Fitting a nanobody to molybdopterin-guanine dinucleotide biosynthesis protein A

How does a protein take hold of a surface where oily side chains lie next to charges and exposed backbone? It has to cover the nonpolar parts while compensating any polar group it takes away from water. That was the problem posed by a patch of helix, strand and loop on molybdopterin-guanine dinucleotide biosynthesis protein A from Chloroflexales.

This was the target sequence: MFARVQSVEPSDGQRVRVVFTTGEEREIDLSPYIATGPIFALVRTDPAFFRTVFVDGGTVAWPNGADIDPDVLYHGRTPPWAEATLYTEESRSR

The starting binder was this nanobody of 113 residues: QVQLQESGGGLVQPGGSLRLSCAASGTFSSLNLMGWYRQAPGKERELVASITSDDYIFYAESVEGRFTISRDNVKNTLYLQMNSLKPEDTAMYYCRDLRRSSWGQGTQVTVSS

Predicted starting complex, target first:
């Protein structure tokens, strides 16, 4: 099953409210997914830039080209106290 | 539901200036994340600048200091002032409403001697 994002809204901190194309709505802490990688630097360090998050082709994305695979968000849960640096995530060129 | 119409492109010499405009149909309150993108022949479309309803602005490094994005909320129009133009700035320039995934049809900017 390919999960895609239908809508995304920034919440408090580095959390977002996501509605998936499955109809499921979740509030997700994105901090584990943006913790590393040069393309996420502005996303994790500038709260105003974080809040520019939008849906781009079914992904959670930012204007500079940073994005997060919706399948990772839909299937890849981590405990709140653990970092998600163990996921193989590479900067995407756009 | 947002329709975007770019204008202001043209042929200009290196070092010259152009001002692009993007007229948006819709209410002022409905345009909360807007941007200018460009696509040169044979290259991928890239972000040039973006602006939020709260006037938070982001510029691509290649244009920072030379380009200025702005918005006129009365005219519902997005602008890109392009100064110190270089041949590398030659591209089709597109206005985008990022939250609605709406694009304009583009306006050509050509910088050559």
């Amino acid at each position: 099953m390919f999960a895609r994002v239908q809508s995304v809204e920034p919440s408090d901190g580095q959390r977002v409210r996501v509605v998936f194309t499955t109809g499921e709505e979740r509030e997700i802490d994105l901090s584990p997914y943006i913790a590393t990688g040069p393309i996420f630097a502005l996303v994790r360090t500038d709260p105003a830039f974080f809040r520019t998050v939008f849906v781009d082709g079914g992904t959670v994305a930012w204007p500079n080209g940073a994005d997060i695979d919706p399948d990772v968000l839909y299937h890849g849960r981590t405990p709140p106290w653990a970092e998600a640096t163990l996921y193989t995530e590479e900067s995407r060129s756009r | 539901q947002v329709q975007l119409q770019e204008s202001g492109g043209g042929l200009v010499q290196p070092g010259g200036s152009l001002r692009l405009s993007c007229a948006a149909s819709g209410t002022f309150s409905s345009l909360n994340l807007m941007g200018w993108y460009r696509q040169a022949p044979g290259k991928e479309r890239e972000l040039v600048a973006s602006i939020t309803s709260d006037d938070y602005i982001f510029y691509a490094e290649s244009v920072e200091g030379r380009f200025t994005i702005s918005r006129d909320n009365v005219k519902n129009t997005l602008y890109l002032q392009m100064n110190s133009l270089k041949p590398e700035d030659t591209a089709m320039y597109y206005c985008r409403d990022l939250r609605r995934s709406s694009w304009g049809q583009g306006t050509q900017v050509t910088v050559s001697s």

All structures and changes in binding here were predicted by computation, and none was confirmed by measurement. Residues are numbered sequentially along each chain, without an antibody numbering scheme. In each round, a script made substitutions in the best design so far, which I will call the working design.

Round one paired p.Leu33Phe, in the binder's CDR1 loop, with p.Leu98Ile in CDR3. Leu33 had rested against the target's Thr52 and Phe54, and Leu98 against its Phe54 and Pro63. The predicted consequence was weakened binding. The variant could not be placed reliably on the target, so its contacts were unknown, and neither substitution could be blamed alone.

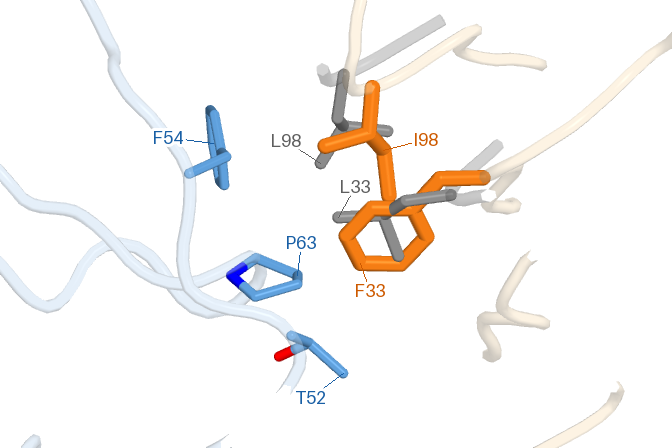
The substitutions p.Leu33Phe and p.Leu98Ile beside target Thr52, Phe54 and Pro63, with old side chains gray, new ones orange and target residues blue. Only one of the repeated predictions is pictured each time, with dashes for its possible hydrogen bonds; the discussion ignores those that don't recur across predictions.

In round two, p.Leu98Tyr changed only the leucine lying on target Phe54 and Pro63. When it was introduced, what we saw in the prediction was looser binding. No dependable pose emerged, though a large phenol ring may have been too bulky for that spot.

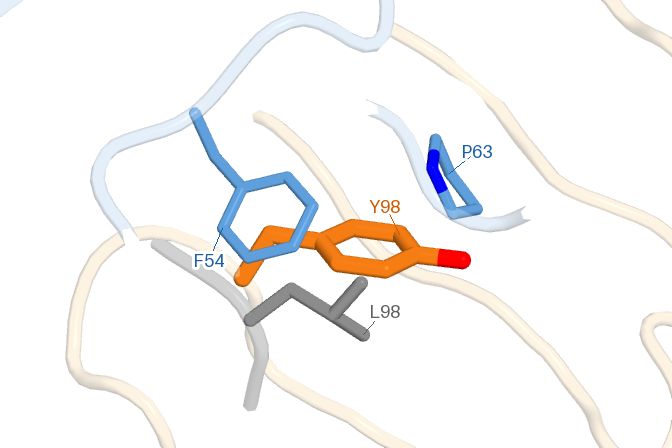
The substitution p.Leu98Tyr beside target Phe54 and Pro63.

Round three altered the same contact with Phe54 and Pro63 through p.Leu98Pro. The model expected binding to fall. The pose was again uncertain, but proline has less reach than leucine and restricts the backbone, and either could have disturbed CDR3.

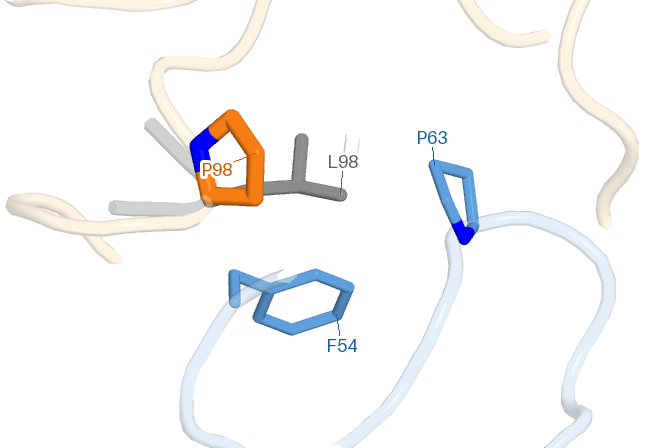
The substitution p.Leu98Pro beside target Phe54 and Pro63.

Round four brought p.Arg96Trp, replacing a CDR3 arginine that formed a salt bridge with Asp56 on a target strand. The computation marked this as probably a worse binder. It offered no trustworthy arrangement, but tryptophan has no positive charge to pair with aspartate, which was a plausible cause.

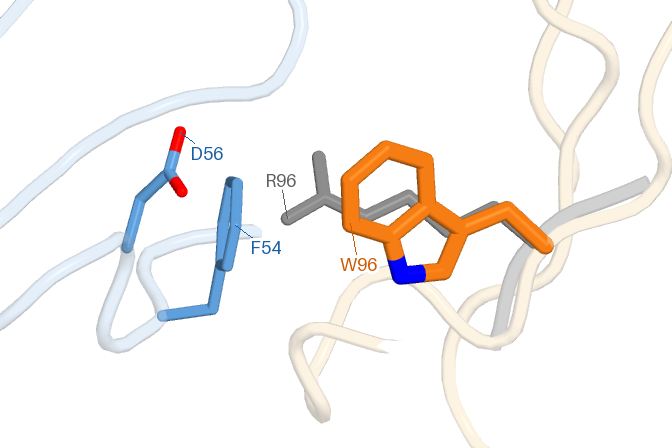
The substitution p.Arg96Trp, laid onto the earlier design's pose, near target Phe54 and Asp56.

Round five combined p.Arg96Tyr with p.Arg99Tyr. While Arg96 paired with target Asp56, its CDR3 neighbour Arg99 made hydrogen bonds to the backbone of target Arg51 and Val53. Afterwards, the binder was predicted to hold on more loosely than the working design. Its placement was unresolved. Removing both positive charges may have been costly, but their shares could not be separated.

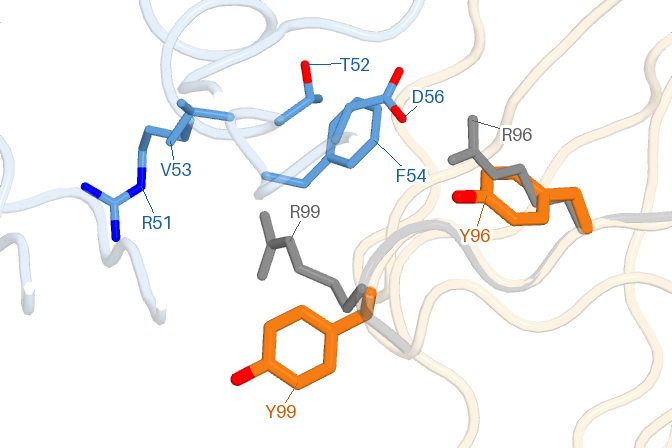
The substitutions p.Arg96Tyr and p.Arg99Tyr, laid onto the earlier design's pose, near target Arg51, Val53, Phe54 and Asp56.

Round six moved to CDR2 with p.Phe58Trp, where the phenylalanine leaned on Leu42 and Phe49 in the target's helical region. Assessed by computation, the variant underperformed the working design. There was no firm pose to inspect, although the larger double ring may have crowded the site.

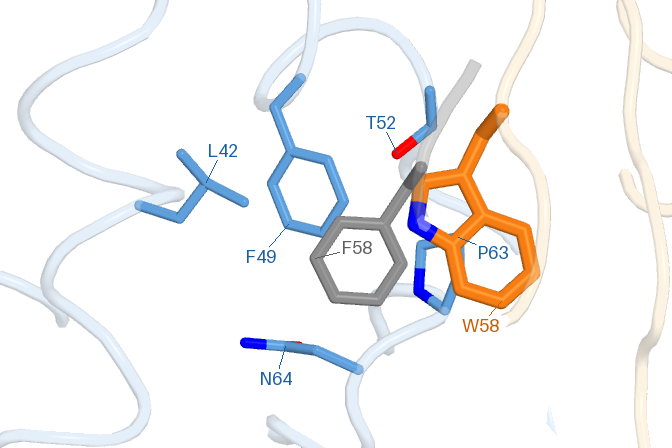
The substitution p.Phe58Trp among target Leu42, Phe49, Thr52, Pro63 and Asn64.

Round seven, still on the starting sequence, tried p.Phe58His at that contact with Leu42 and Phe49. The predicted consequence was strengthened binding, and this became the working design. Histidine touched the same target residues, so the contacts alone did not explain the gain. Taken with the tryptophan result, it suggested that a smaller, more polar ring suited this position.

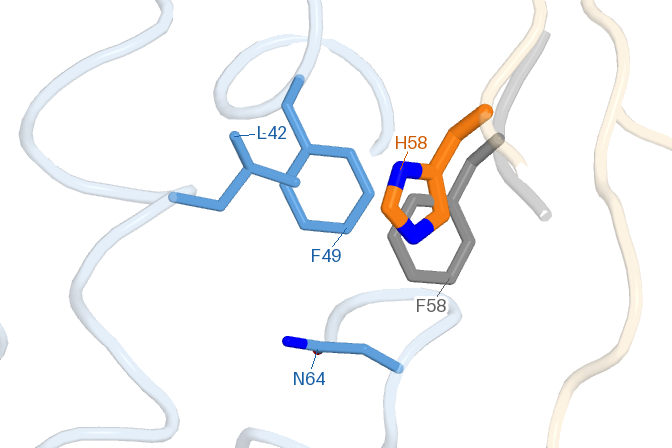
The substitution p.Phe58His beside target Leu42, Phe49 and Asn64.

Round eight joined p.His58Trp to p.Arg99Gln. His58 lay on target Leu42 and Phe49, while Arg99 bonded to the backbone of target Arg51 and Val53 and also rested on Phe54. With both introduced, we saw far looser predicted binding, and no reliable pose. Tryptophan had already fared poorly here, and losing the arginine's charge may have added to the cost.

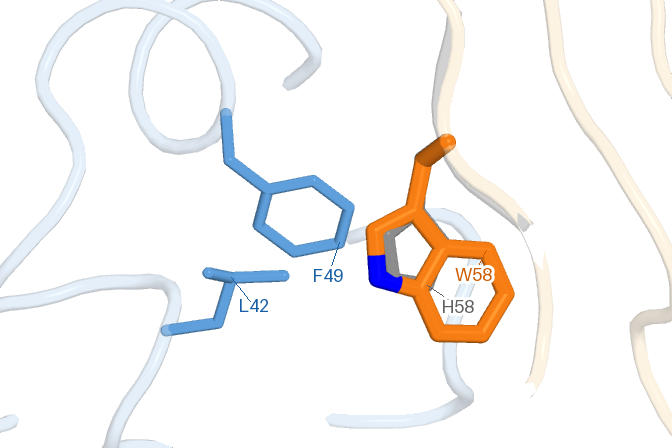
The substitution p.His58Trp, laid onto the earlier design's pose, beside target Leu42 and Phe49.

Round nine made p.Phe28Asp in CDR1 and p.Ser101Gly in CDR3. Phe28 had no persistent contact with the target, and Ser101 only grazed target Val55. The model expected binding to rise, and both substitutions were carried forward. Neither new residue kept a steady contact, which left the gain unexplained. An effect on loop shape or overall charge was possible, but neither substitution was tested alone.

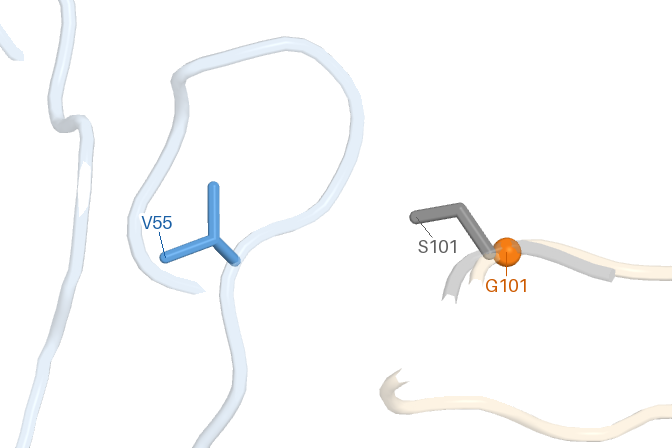
The substitution p.Ser101Gly near target Val55.

Round ten returned to the leucine on target Phe54 and Pro63 with p.Leu98Val. The computed verdict was probably a far worse binder, with no settled position on the target. Valine is also nonpolar, but it is shorter and branches closer to the backbone. With tyrosine and proline also disfavored, the site seemed to need leucine's particular reach and shape.

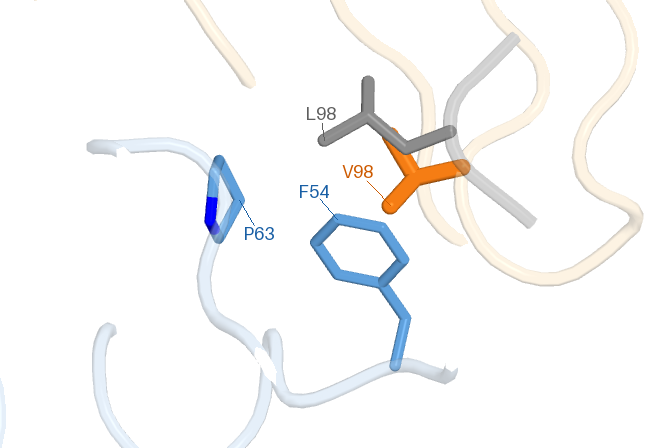
The substitution p.Leu98Val beside target Phe54 and Pro63.

Round eleven combined p.Leu33Tyr and p.Arg99Lys. Leu33 sat against target Thr52 and Phe54, and in this working design Arg99 bonded to the backbone of target Val53. After the change, the binder was predicted to hold on far more loosely, and its contacts could not be established. An aromatic ring at position 33 might have crowded the target, but this pair alone could not show that.

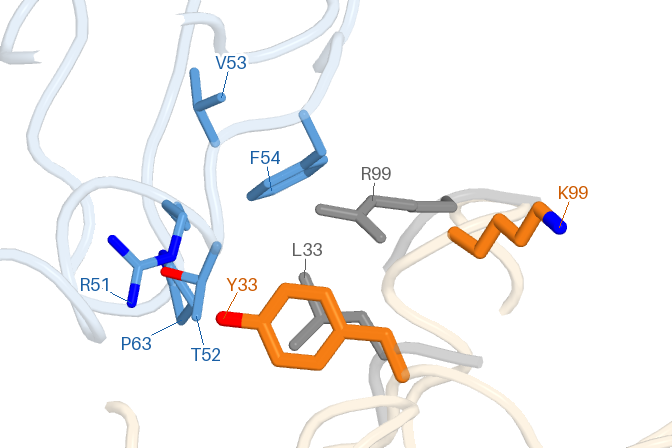
The substitutions p.Leu33Tyr and p.Arg99Lys, laid onto the earlier design's pose, near target Thr52, Val53 and Phe54.

Round twelve changed only the arginine bonded to target Val53, through p.Arg99Asn. On assessment, the modelled binder underperformed the working design. Asn99 merely brushed target Phe54. Elsewhere, binder Asp54 gained a salt bridge to target Arg51, but binder Leu47 lost contact with target Asn64, and binder Tyr56 lost both its hydrogen bond to target Asp46 and its contact with Phe49. A short, neutral side chain apparently let the wider interface shift.

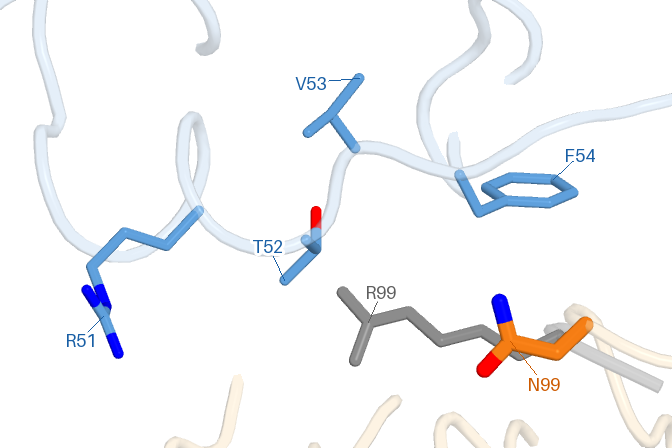
The substitution p.Arg99Asn near target Arg51, Thr52, Val53 and Phe54.

Round thirteen tested p.Arg99Lys by itself, at the same bond to the Val53 backbone. The predicted consequence was roughly preserved binding, and the working design kept its arginine. Lysine only skimmed target Val53 and Phe54, without the hydrogen bond, so a long, positively charged side chain may have mattered more than that bond. This also pointed to p.Leu33Tyr, alone or in combination, as the likely trouble in round eleven.

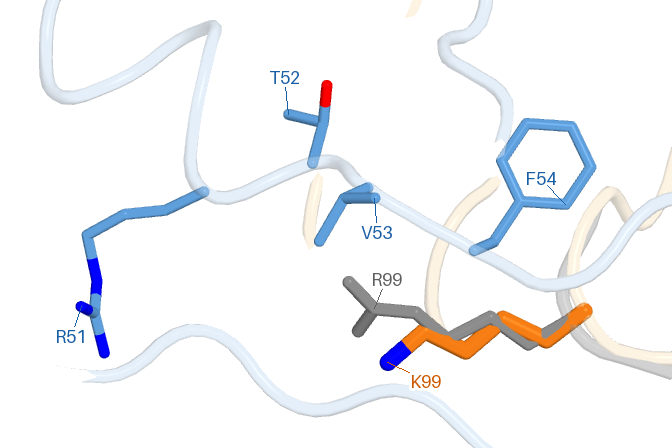
The substitution p.Arg99Lys near target Arg51, Thr52, Val53 and Phe54.

In round fourteen, p.Ser50Ile replaced a small CDR2 residue that touched target Pro63. When it was introduced, we saw tighter predicted binding, and it joined the working design. Isoleucine kept the Pro63 contact and also reached target Phe49 and Thr52. It probably filled space that serine had left open, burying nonpolar surface between the target's helix and loop.

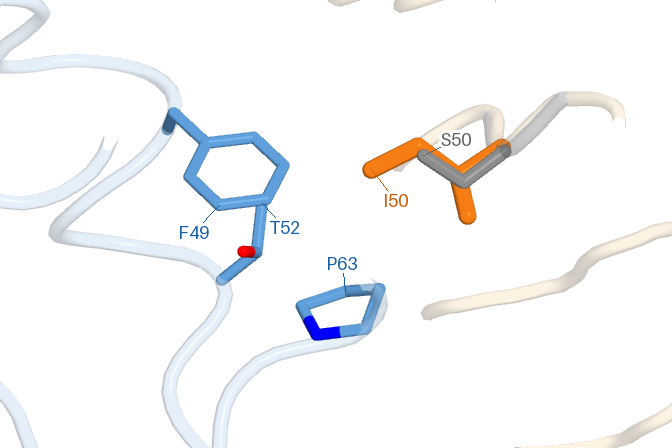
The substitution p.Ser50Ile among target Phe49, Thr52 and Pro63.

Round fifteen made p.Tyr56Phe in CDR2, where the tyrosine formed a hydrogen bond to target Asp46 and lay across Ala48, Phe49 and Thr52. The model expected binding to fall. Phenylalanine kept the ring's contacts but lost the bond to Asp46, which suggested that the hydroxyl made a contribution of its own.

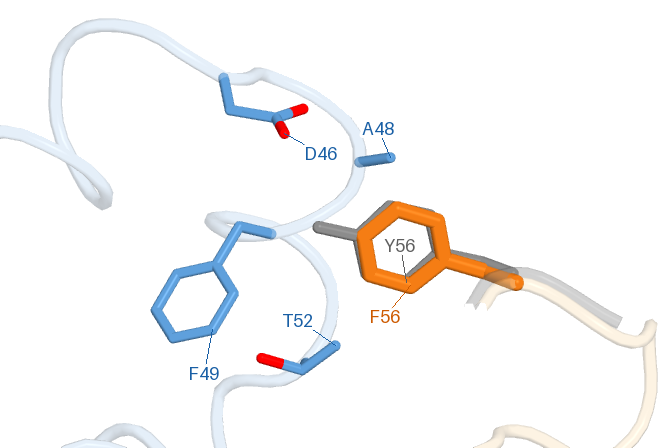
The substitution p.Tyr56Phe beside target Asp46, Ala48, Phe49 and Thr52.

Round sixteen applied p.Arg99Met to an arginine that was once more bonded to the backbone of both target Arg51 and Val53. The computation labelled it probably a worse binder. Methionine made only glancing contact with target Phe54. Since it is long and flexible like lysine but uncharged, the result supported a role for positive charge here.

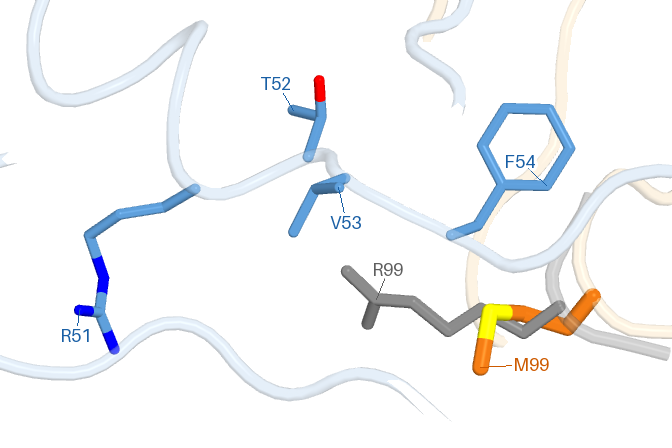
The substitution p.Arg99Met near target Arg51, Thr52, Val53 and Phe54.

The best design overall was therefore the one from round fourteen, carrying p.Phe28Asp, p.Ser50Ile, p.Phe58His and p.Ser101Gly. It was predicted to bind far better than the starting nanobody, and its interface was modelled with confidence.

This was its sequence: QVQLQESGGGLVQPGGSLRLSCAASGTDSSLNLMGWYRQAPGKERELVAIITSDDYIHYAESVEGRFTISRDNVKNTLYLQMNSLKPEDTAMYYCRDLRRGSWGQGTQVTVSS

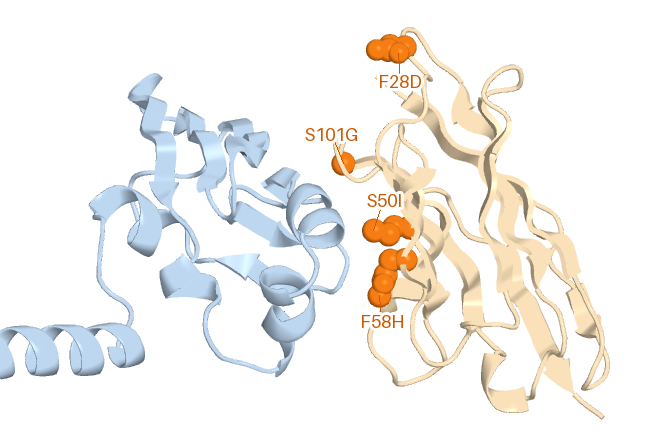
The whole final complex, with the target pale blue, the binder pale orange and the side chains that differ from the start as orange spheres.

So what did this target want from a binder? The predictions favored closely fitted aliphatic side chains, with binder Leu33, Ile50 and Leu98 together covering target Phe49, Thr52, Phe54 and Pro63. In the final model the framework also took part, with Leu47 on target Pro63 and Asn64, and Tyr37 hydrogen bonded to the Pro63 backbone, although neither was varied. Against target Leu42 and Phe49, the preferred ring at binder position 58 was the compact one of histidine.

Around that packing, the predictions favored polar partners on the binder: the Tyr56 hydroxyl for target Asp46, Arg96 for target Asp56, and arginine or lysine at position 99 near target Val53. Asp28 and Gly101 were supported only as a pair. What the predictions advised against was tryptophan at 58, every tested replacement of Leu98, removal of the Tyr56 hydroxyl, the neutral residues tried at 96 and 99 and, less certainly, aromatic rings at 33.